The binder covered a mostly helical surface of a MarR family transcriptional regulator from Eubacteriales. One helix presented an exposed tryptophan among arginines, lysines, an asparagine and a glutamate. Beside it lay a short loop leading into another helix, and a further basic patch beyond.

Target sequence: MKNYSSDNIGYLINKASRSLRWQLNKSLEKYNITSTQWSVLKDLNILSEKNRNQEATPAAIANRLNMDRPTMSGVMNRLVKNGWIKTETNPGDKRSQIINLTDKSKDVLFELEALSDEILIQALKEFETEEKEILKGLLIRIIDNLT

The starting design was a minibinder of 74 residues: GLSPEQAAEALSTLQELKASGDIDALRREARKILKAIGEKDDDDEVDNFLERVEFIDNVEQIEELLKFLRKKVQ

Predicted complex (target, then binder):
Amino acid sequence: MKNYSSDNIGYLINKASRSLRWQLNKSLEKYNITSTQWSVLKDLNILSEKNRNQEATPAAIANRLNMDRPTMSGVMNRLVKNGWIKTETNPGDKRSQIINLTDKSKDVLFELEALSDEILIQALKEFETEEKEILKGLLIRIIDNLT
Amino acid sequence: GLSPEQAAEALSTLQELKASGDIDALRREARKILKAIGEKDDDDEVDNFLERVEFIDNVEQIEELLKFLRKKVQ
């Protein structure tokens, strides 16, 4: 019998987070990408949809994703090697590069987002719409209290 | 990389940690093994599992790790 007392809220949040991350990384395996690489592709897609491609420099992406520069460099090299992104010299600053999604990425982004959504749909199975909104609000409040 | 002897010892250590239920130690050891495998060759599957190991919470996930590692060290 499981006991979900209020004293266990922190444990439950951490366990739910780990479970979601496990499932995401497992789903991405067949595309030969990591969740970190997926985060970069999502960031680039958001910028592209908003016509903000000039903000797609390695430094800016690393900052938005709270990623250190060596990690960002490694992620970039793998994404370029595997054809997910391409780079060009930044016309406004020759010391930096602008990063663009390739056609390969654009063709697959919809599928990858659907996989991510499907994990959440399963995790929230049988939740009412109101329960989802309450949960979201409560999680935001926790985040705000800690930042 | 790992030699065949190092690979056998690493897998044996993970089996012992699985049996003891010491998940924190298992994650630490698995992380070391995965980094050693990935050091020599870029491998997207190893990189994926290196991220995934941080989220191991149950026996089924540990068995997936062990199966993956046996494949990679063969």

All structures and binding outcomes here were computational predictions, and none was measured. Each variant was compared with the parent, meaning the best design up to that point.

## Variant 1: three acidic residues

The swaps D44G, E51W and E64Q were together predicted to weaken binding. In the parent, binder Asp44 paired with target Arg78 and hydrogen-bonded to Asn82, while binder Glu64 formed a salt bridge with target Lys26. Binder Glu51 hydrogen-bonded to target Thr34, Ser35 and Thr36, at the start of a helix, where exposed backbone amides welcome a carboxylate. Tryptophan could hardly have filled that role. The variant could not be placed reliably, however, and any of the swaps may have contributed.

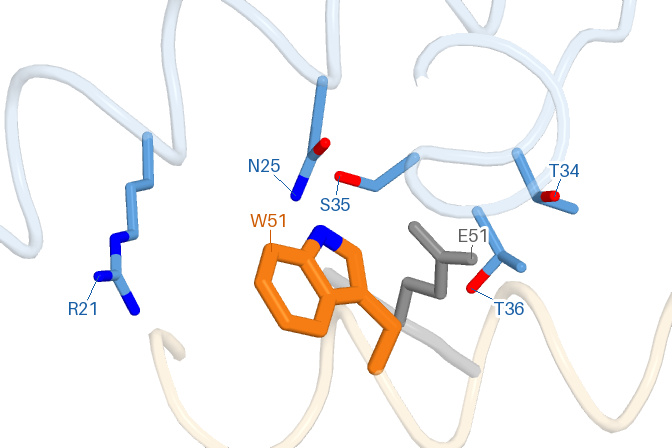
E51W is shown with the old side chain in gray, the new one in orange, and target Arg21, Asn25, Thr34, Ser35 and Thr36 in blue. Throughout, dashed lines are the polar contacts of just the one model drawn; some don't hold up in repeat predictions, and the text doesn't count them.

## Variant 2: the end of helix 3

With F55L and D57E, predicted affinity decreased. Binder Phe55 had rested against target Arg18, Arg21 and Trp22, and binder Asp57 had paired with target Lys15 and Arg18. Both swaps looked conservative, but leucine lacks a flat aromatic face and glutamate carries its charge farther out. Either could have spoiled the fit, though no dependable model of the complex emerged.

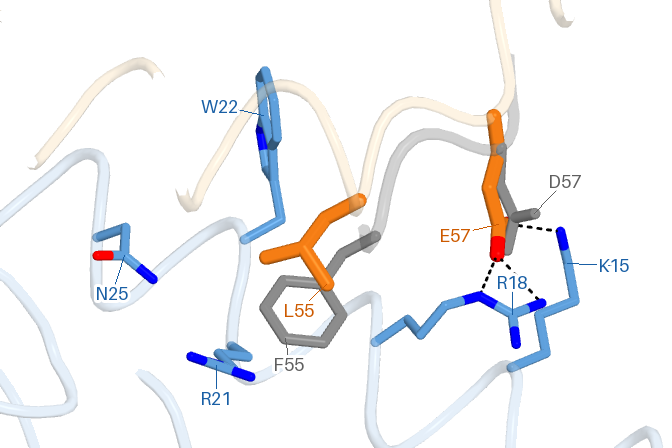
F55L and D57E are shown with target Lys15, Arg18, Arg21, Trp22 and Asn25.

## Variant 3: reach and charge

Combining E51D, E54R and E64D was predicted to destabilize the complex, and left the binder's position uncertain. Shortening binder Glu51 and Glu64 preserved their charge but may have pulled them out of reach of target Thr34 to Thr36 and Lys26, respectively. Binder Glu54 had only grazed target Arg18, yet an arginine there would have brought positive charge toward an already basic helix.

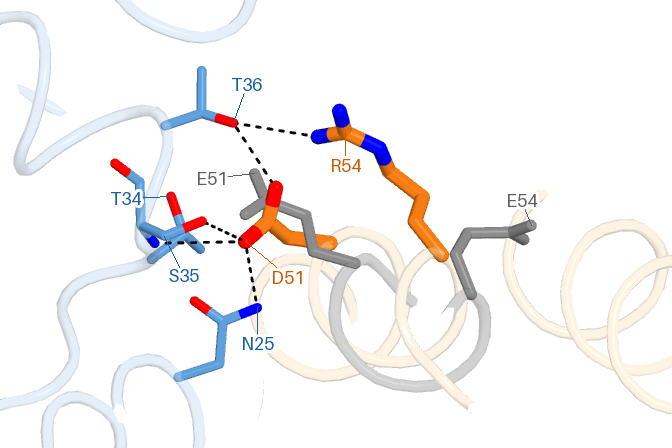
E51D and E54R are shown with target Asn25, Thr34, Ser35 and Thr36.

## Variant 4: a different ring

F55H alone reduced predicted binding. Histidine kept a ring at this binder position, but a smaller and more polar one, and the model no longer settled on a clear arrangement. I infer that target Trp22 and the aliphatic stems of Arg18 and Arg21 were better served by the broad nonpolar face of phenylalanine.

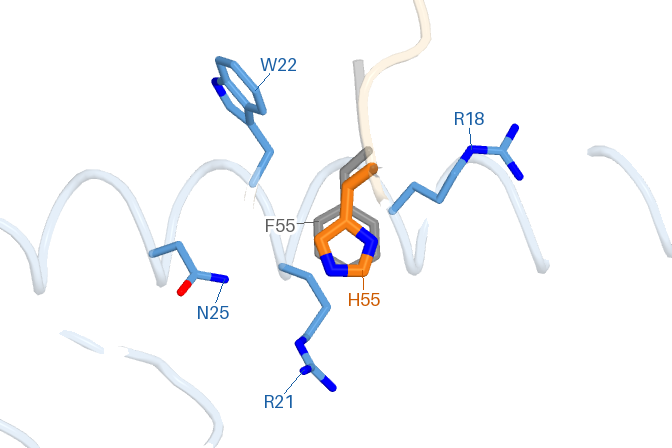
F55H is shown with target Arg18, Arg21, Trp22 and Asn25.

## Variant 5: along helix 2

Predicted binding was essentially unchanged by D24E, L26F and I33V. None of these binder positions touched the target consistently, before or after. Some contacts shifted elsewhere: binder Asp44 gained a hydrogen bond to target Gln37, for example, while binder Asp42 lost its salt bridge to target Lys81. The starting design remained the parent.

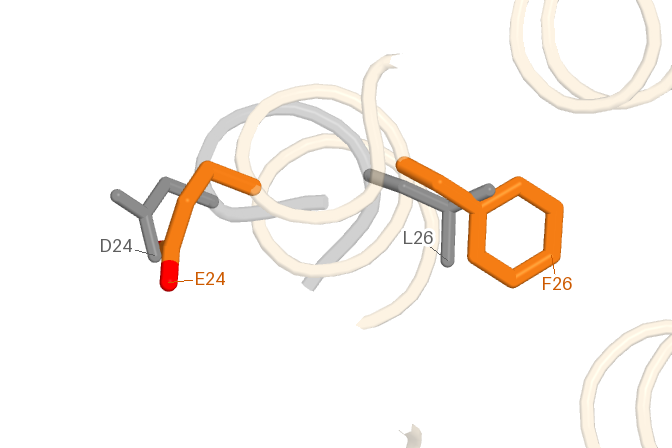
D24E and L26F are shown, with no target residue close enough to draw.

## Variant 6: two isoleucines

I33V and I56A were predicted to strengthen binding, and both were carried forward. Binder position 33 stayed away from the target. In the loop after helix 3, binder Ala56 still touched target Trp22, as isoleucine had, so that contact did not require a large side chain. Perhaps alanine eased crowding, but the swaps were not separated. The contacts offered no clear explanation, since the only other change was a lost salt bridge between binder Asp57 and target Lys15.

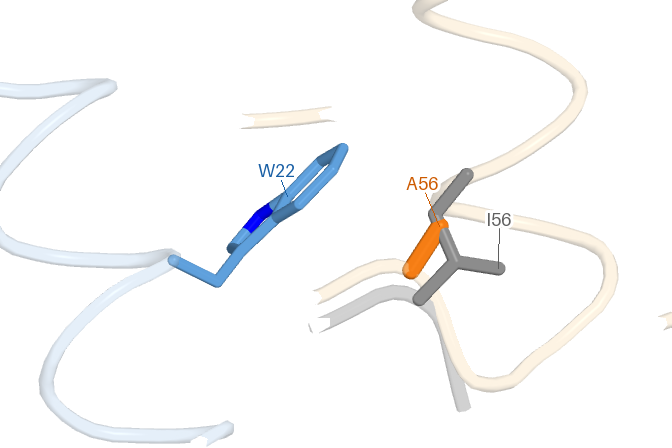
I56A is shown with target Trp22.

## Variant 7: aromatic side chains

Predicted affinity decreased sharply with D42Y, D43W and E54Y. Binder Asp42 had formed salt bridges with target Arg78 and Lys81, while the backbones of binder Asp43 and Glu54 had hydrogen-bonded to target Arg78 and Arg18, respectively. Replacing these acids with bulky rings probably cost charge complementarity and may have distorted the loop. No trustworthy binding geometry was found to check this against.

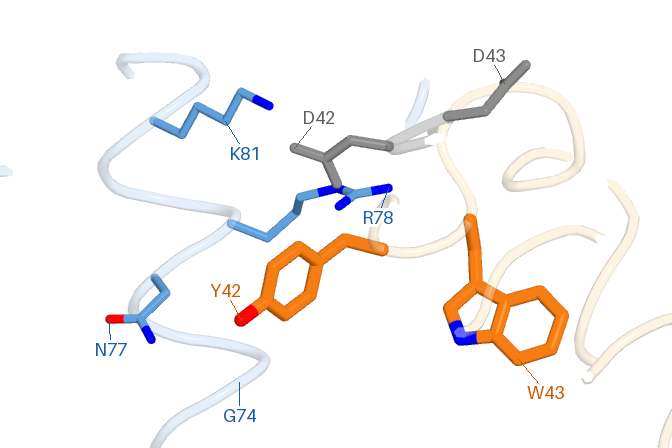
D42Y and D43W are shown with target Gly74, Asn77, Arg78 and Lys81, with the variant laid onto the earlier design's pose.

## Variant 8: a glutamine on helix 4

The single swap Q61A was predicted to destabilize the complex severely. Binder Gln61 had lain against target Trp22, and with alanine the binder had no well-defined placement. Glutamine can cover an aromatic ring with its methylenes and flat amide, and a methyl group was probably too short to do so.

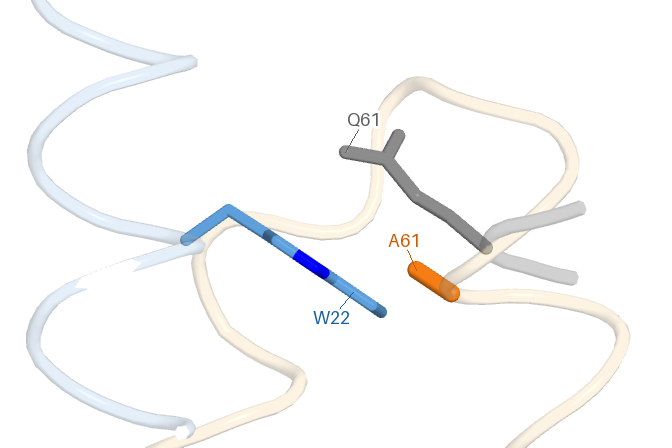
Q61A is shown with target Trp22, with the variant superimposed on the earlier design's pose.

## Variant 9: helices 3 and 4 and their loop

R52N, A56G and L65M greatly reduced predicted binding, leaving the docking unresolved. Binder Arg52 had stretched across target Trp22, Asn25 and Lys26 and paired with Glu29, whereas asparagine had neither that length nor the charge. Glycine also removed the methyl group with which binder Ala56 met target Trp22. Binder Leu65 had made no lasting target contact. Losing the arginine was a plausible cause, though it was not tested alone.

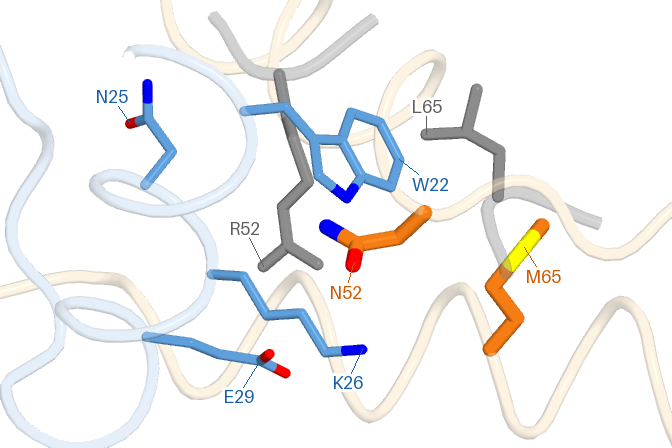
R52N and L65M are shown with target Trp22, Asn25, Lys26 and Glu29, with the variant overlaid on the earlier design's pose.

## Variant 10: nonpolar side chains

With G38L, D47V and N48I, predicted affinity increased substantially, and this became the parent. Binder Leu38 just brushed target Arg78, and Val47 lay against that arginine where Asp47 had formed a salt bridge. Binder Asn48 had hydrogen-bonded to the backbone of target Asn25 and Ile33. Its replacement, Ile48, nestled against target Glu29 and Asn32 and bonded to Asn25 through its own backbone.

Target Asn25 also gained a hydrogen bond from binder Arg52 and a contact with Phe55, although binder Phe55 lost touch with target Arg18, and binder Ala56 with target Trp22. Covering the carbon-rich parts of polar side chains may have been worth more than the lost polar bonds, but the credit belonged to the swaps as a group.

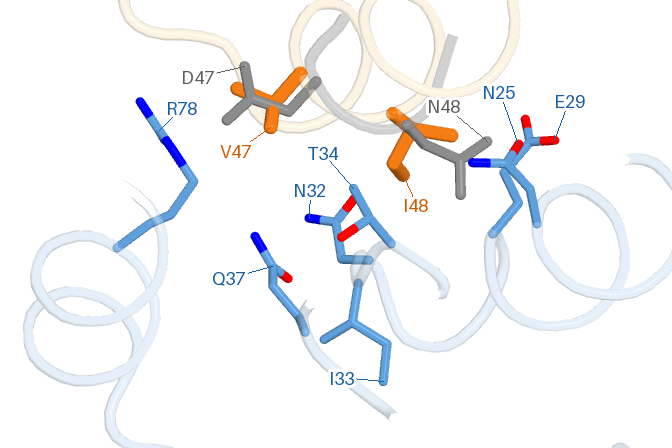
N48I and D47V are shown with target Asn25, Glu29, Asn32, Ile33, Thr34, Gln37 and Arg78.

## Variant 11: one methylene

I62V was predicted to weaken binding markedly. Neither side chain at this helix 4 position contacted the target consistently. Elsewhere, binder Ile48 lost its contacts with target Asn25 and Glu29, while binder Glu51 and Arg52 gained some packing. Altered packing within the binder may have shifted its binding face, but the contacts did not account for so large an effect.

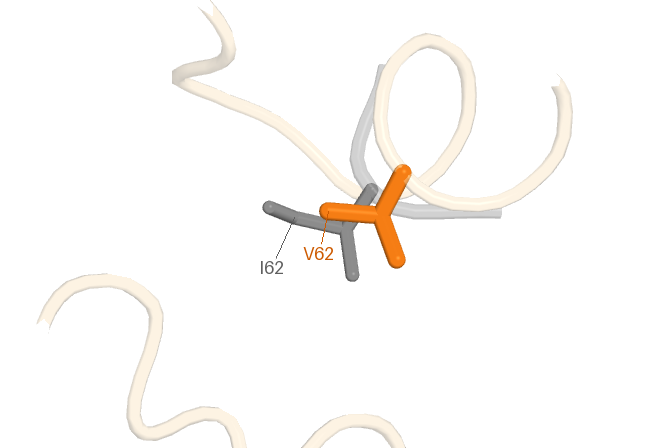
I62V is shown, with no target residue within drawing range.

## Variant 12: positions 57 and 61

Predicted binding was strongly reduced by D57E and Q61M. Binder Glu57 still paired with target Lys15 and touched Arg18, and binder Met61 still lay on target Trp22. Farther away, binder Ile48 again lost its hold on target Asn25 and Glu29. Keeping the same partners was evidently not enough, perhaps because the new shapes shifted the binder. Neither swap could be blamed individually.

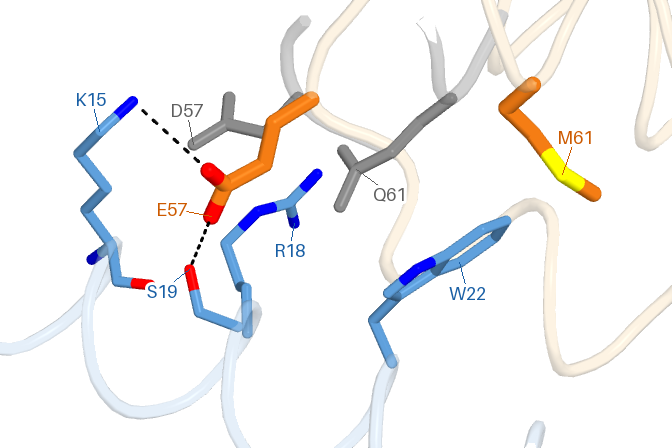
D57E and Q61M are shown with target Lys15, Arg18, Ser19 and Trp22.

## Variant 13: helix 1

For A7L, predicted affinity decreased. This binder position lay off the interface with either residue, yet binder Phe55 lost contact with target Asn25, and binder Glu64 no longer rested on target Trp22. The larger side chain may have nudged the binder's helices, though that was only a guess.

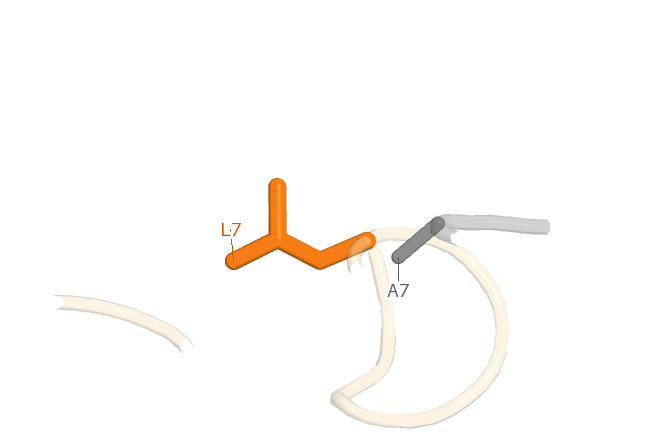
A7L is shown, with no target residue near enough to appear.

## Variant 14: a glutamate on helix 3

E45A was predicted to stabilize the complex and was kept. Binder Glu45 had sat close to target Glu29, placing like charges together. Alanine removed that pairing and only skimmed target Asn32, while binder Ala56 regained contact with target Trp22. Relief of repulsion was the likeliest explanation, helped perhaps by alanine's preference for helices.

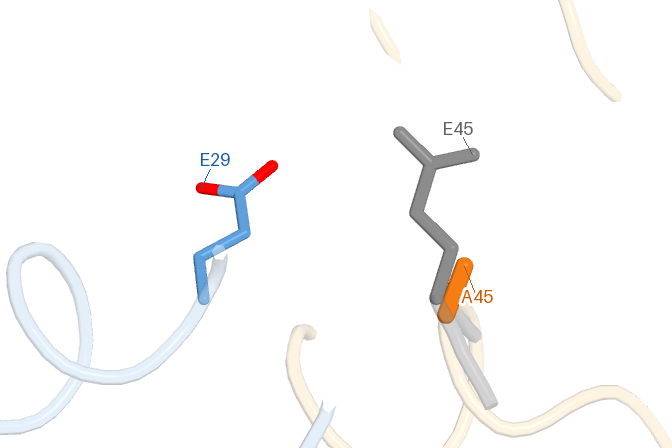
E45A is shown with target Glu29.

## Variant 15: around the tryptophan

R52Y, F55M and E64W were predicted to weaken binding considerably. Binder Tyr52 and Met55 retained their predecessors' packing partners, and binder Trp64 still touched target Trp22. However, the salt bridge from binder position 52 to target Glu29 became a hydrogen bond, and the one from position 64 to target Lys26 disappeared. This suggested that packing could not substitute for the charge pairs, although losing the Phe55 ring may also have mattered.

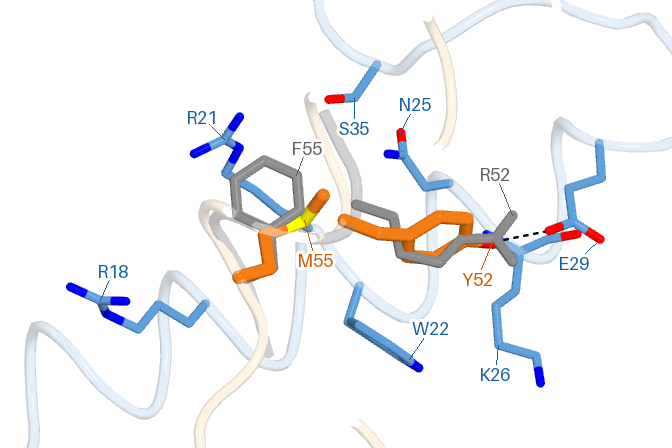
R52Y and F55M are shown with target Arg18, Arg21, Trp22, Asn25, Lys26, Glu29 and Ser35.

## Variant 16: the start of helix 4

Predicted binding was improved by V59D, which passed into the parent. Neither residue at this binder position engaged the target steadily, and the only new proximity, between binder Arg52 and target Lys26, involved like charges. The contacts therefore did not explain the gain. Aspartate often suits the first turn of a helix, and its charge may have complemented this basic surface from a distance.

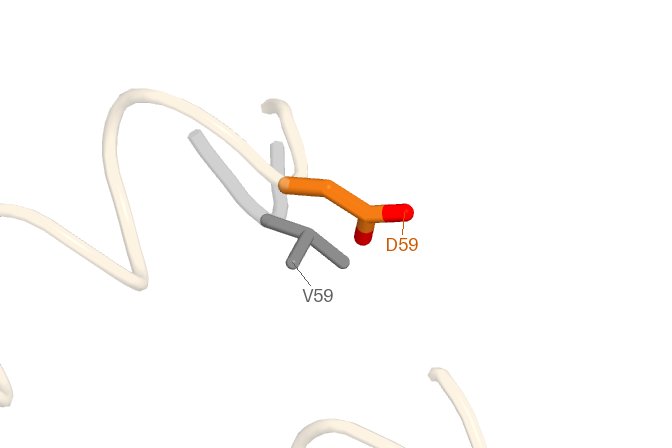
V59D is shown, with no target residue close enough to include.

## Variant 17: a phenylalanine on helix 3

F49K was predicted to destabilize the complex drastically, and no credible bound arrangement remained. Binder Phe49 had touched target Trp22 in the starting design but had no persistent target contact in this parent. Its ring may have supported the binder's fold, which a charged lysine would have done poorly.

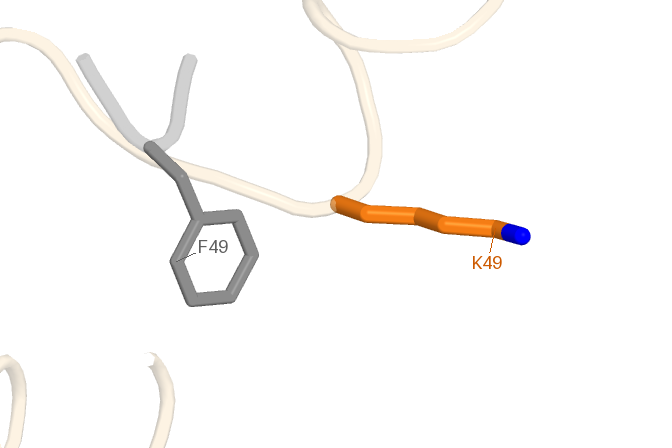
F49K is shown on the earlier design's pose, with no target residue close enough to draw.

## What the predictions favored

The best design was variant 16, carrying I33V, G38L, E45A, D47V, N48I, I56A and V59D. Its interface was modelled with confidence, and its predicted binding was greatly improved over the start.

Final sequence: GLSPEQAAEALSTLQELKASGDIDALRREARKVLKAILEKDDDDAVVIFLERVEFADNDEQIEELLKFLRKKVQ

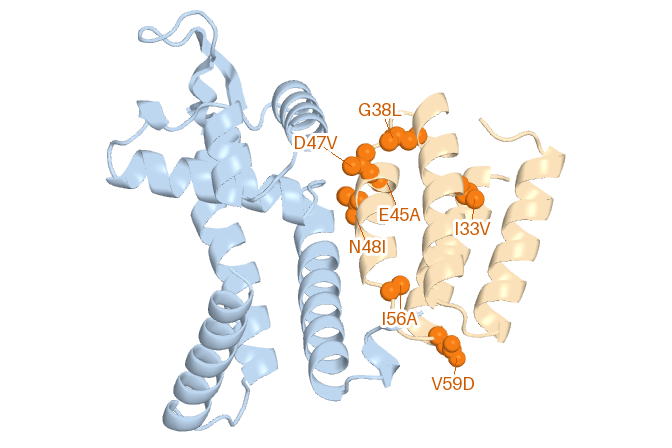
The final complex is shown with the target in pale blue, the binder in pale orange, and side chains that differ from the start as orange spheres.

The predictions favored surrounding target Trp22 with a nonpolar aromatic ring at binder position 55, glutamine at 61, alanine at 56, and long charged side chains at 52 and 64. Of these, Phe55 and Gln61 had the direct support of single swaps. Binder Arg52 and Glu64 also paired with target Glu29 and Lys26, respectively.

Around that center, the preferred design kept binder Glu51 at target Thr34 to Thr36, binder Asp57 at target Arg18, and binder Asp42 and Asp44 at the basic patch of target Arg78 and Lys81. Nonpolar residues at binder positions 38, 47 and 48 were favored as a set, as was an aspartate at 59, off the interface.

The predictions argued against an acid at binder position 45 beside target Glu29, against shrinking Phe55 or Gln61, and against combinations that shortened the salt-bridging side chains or replaced them with aromatics. They also favored preserving binder Ala7, Phe49 and Ile62, where swaps reduced predicted binding even without steady contact with the target.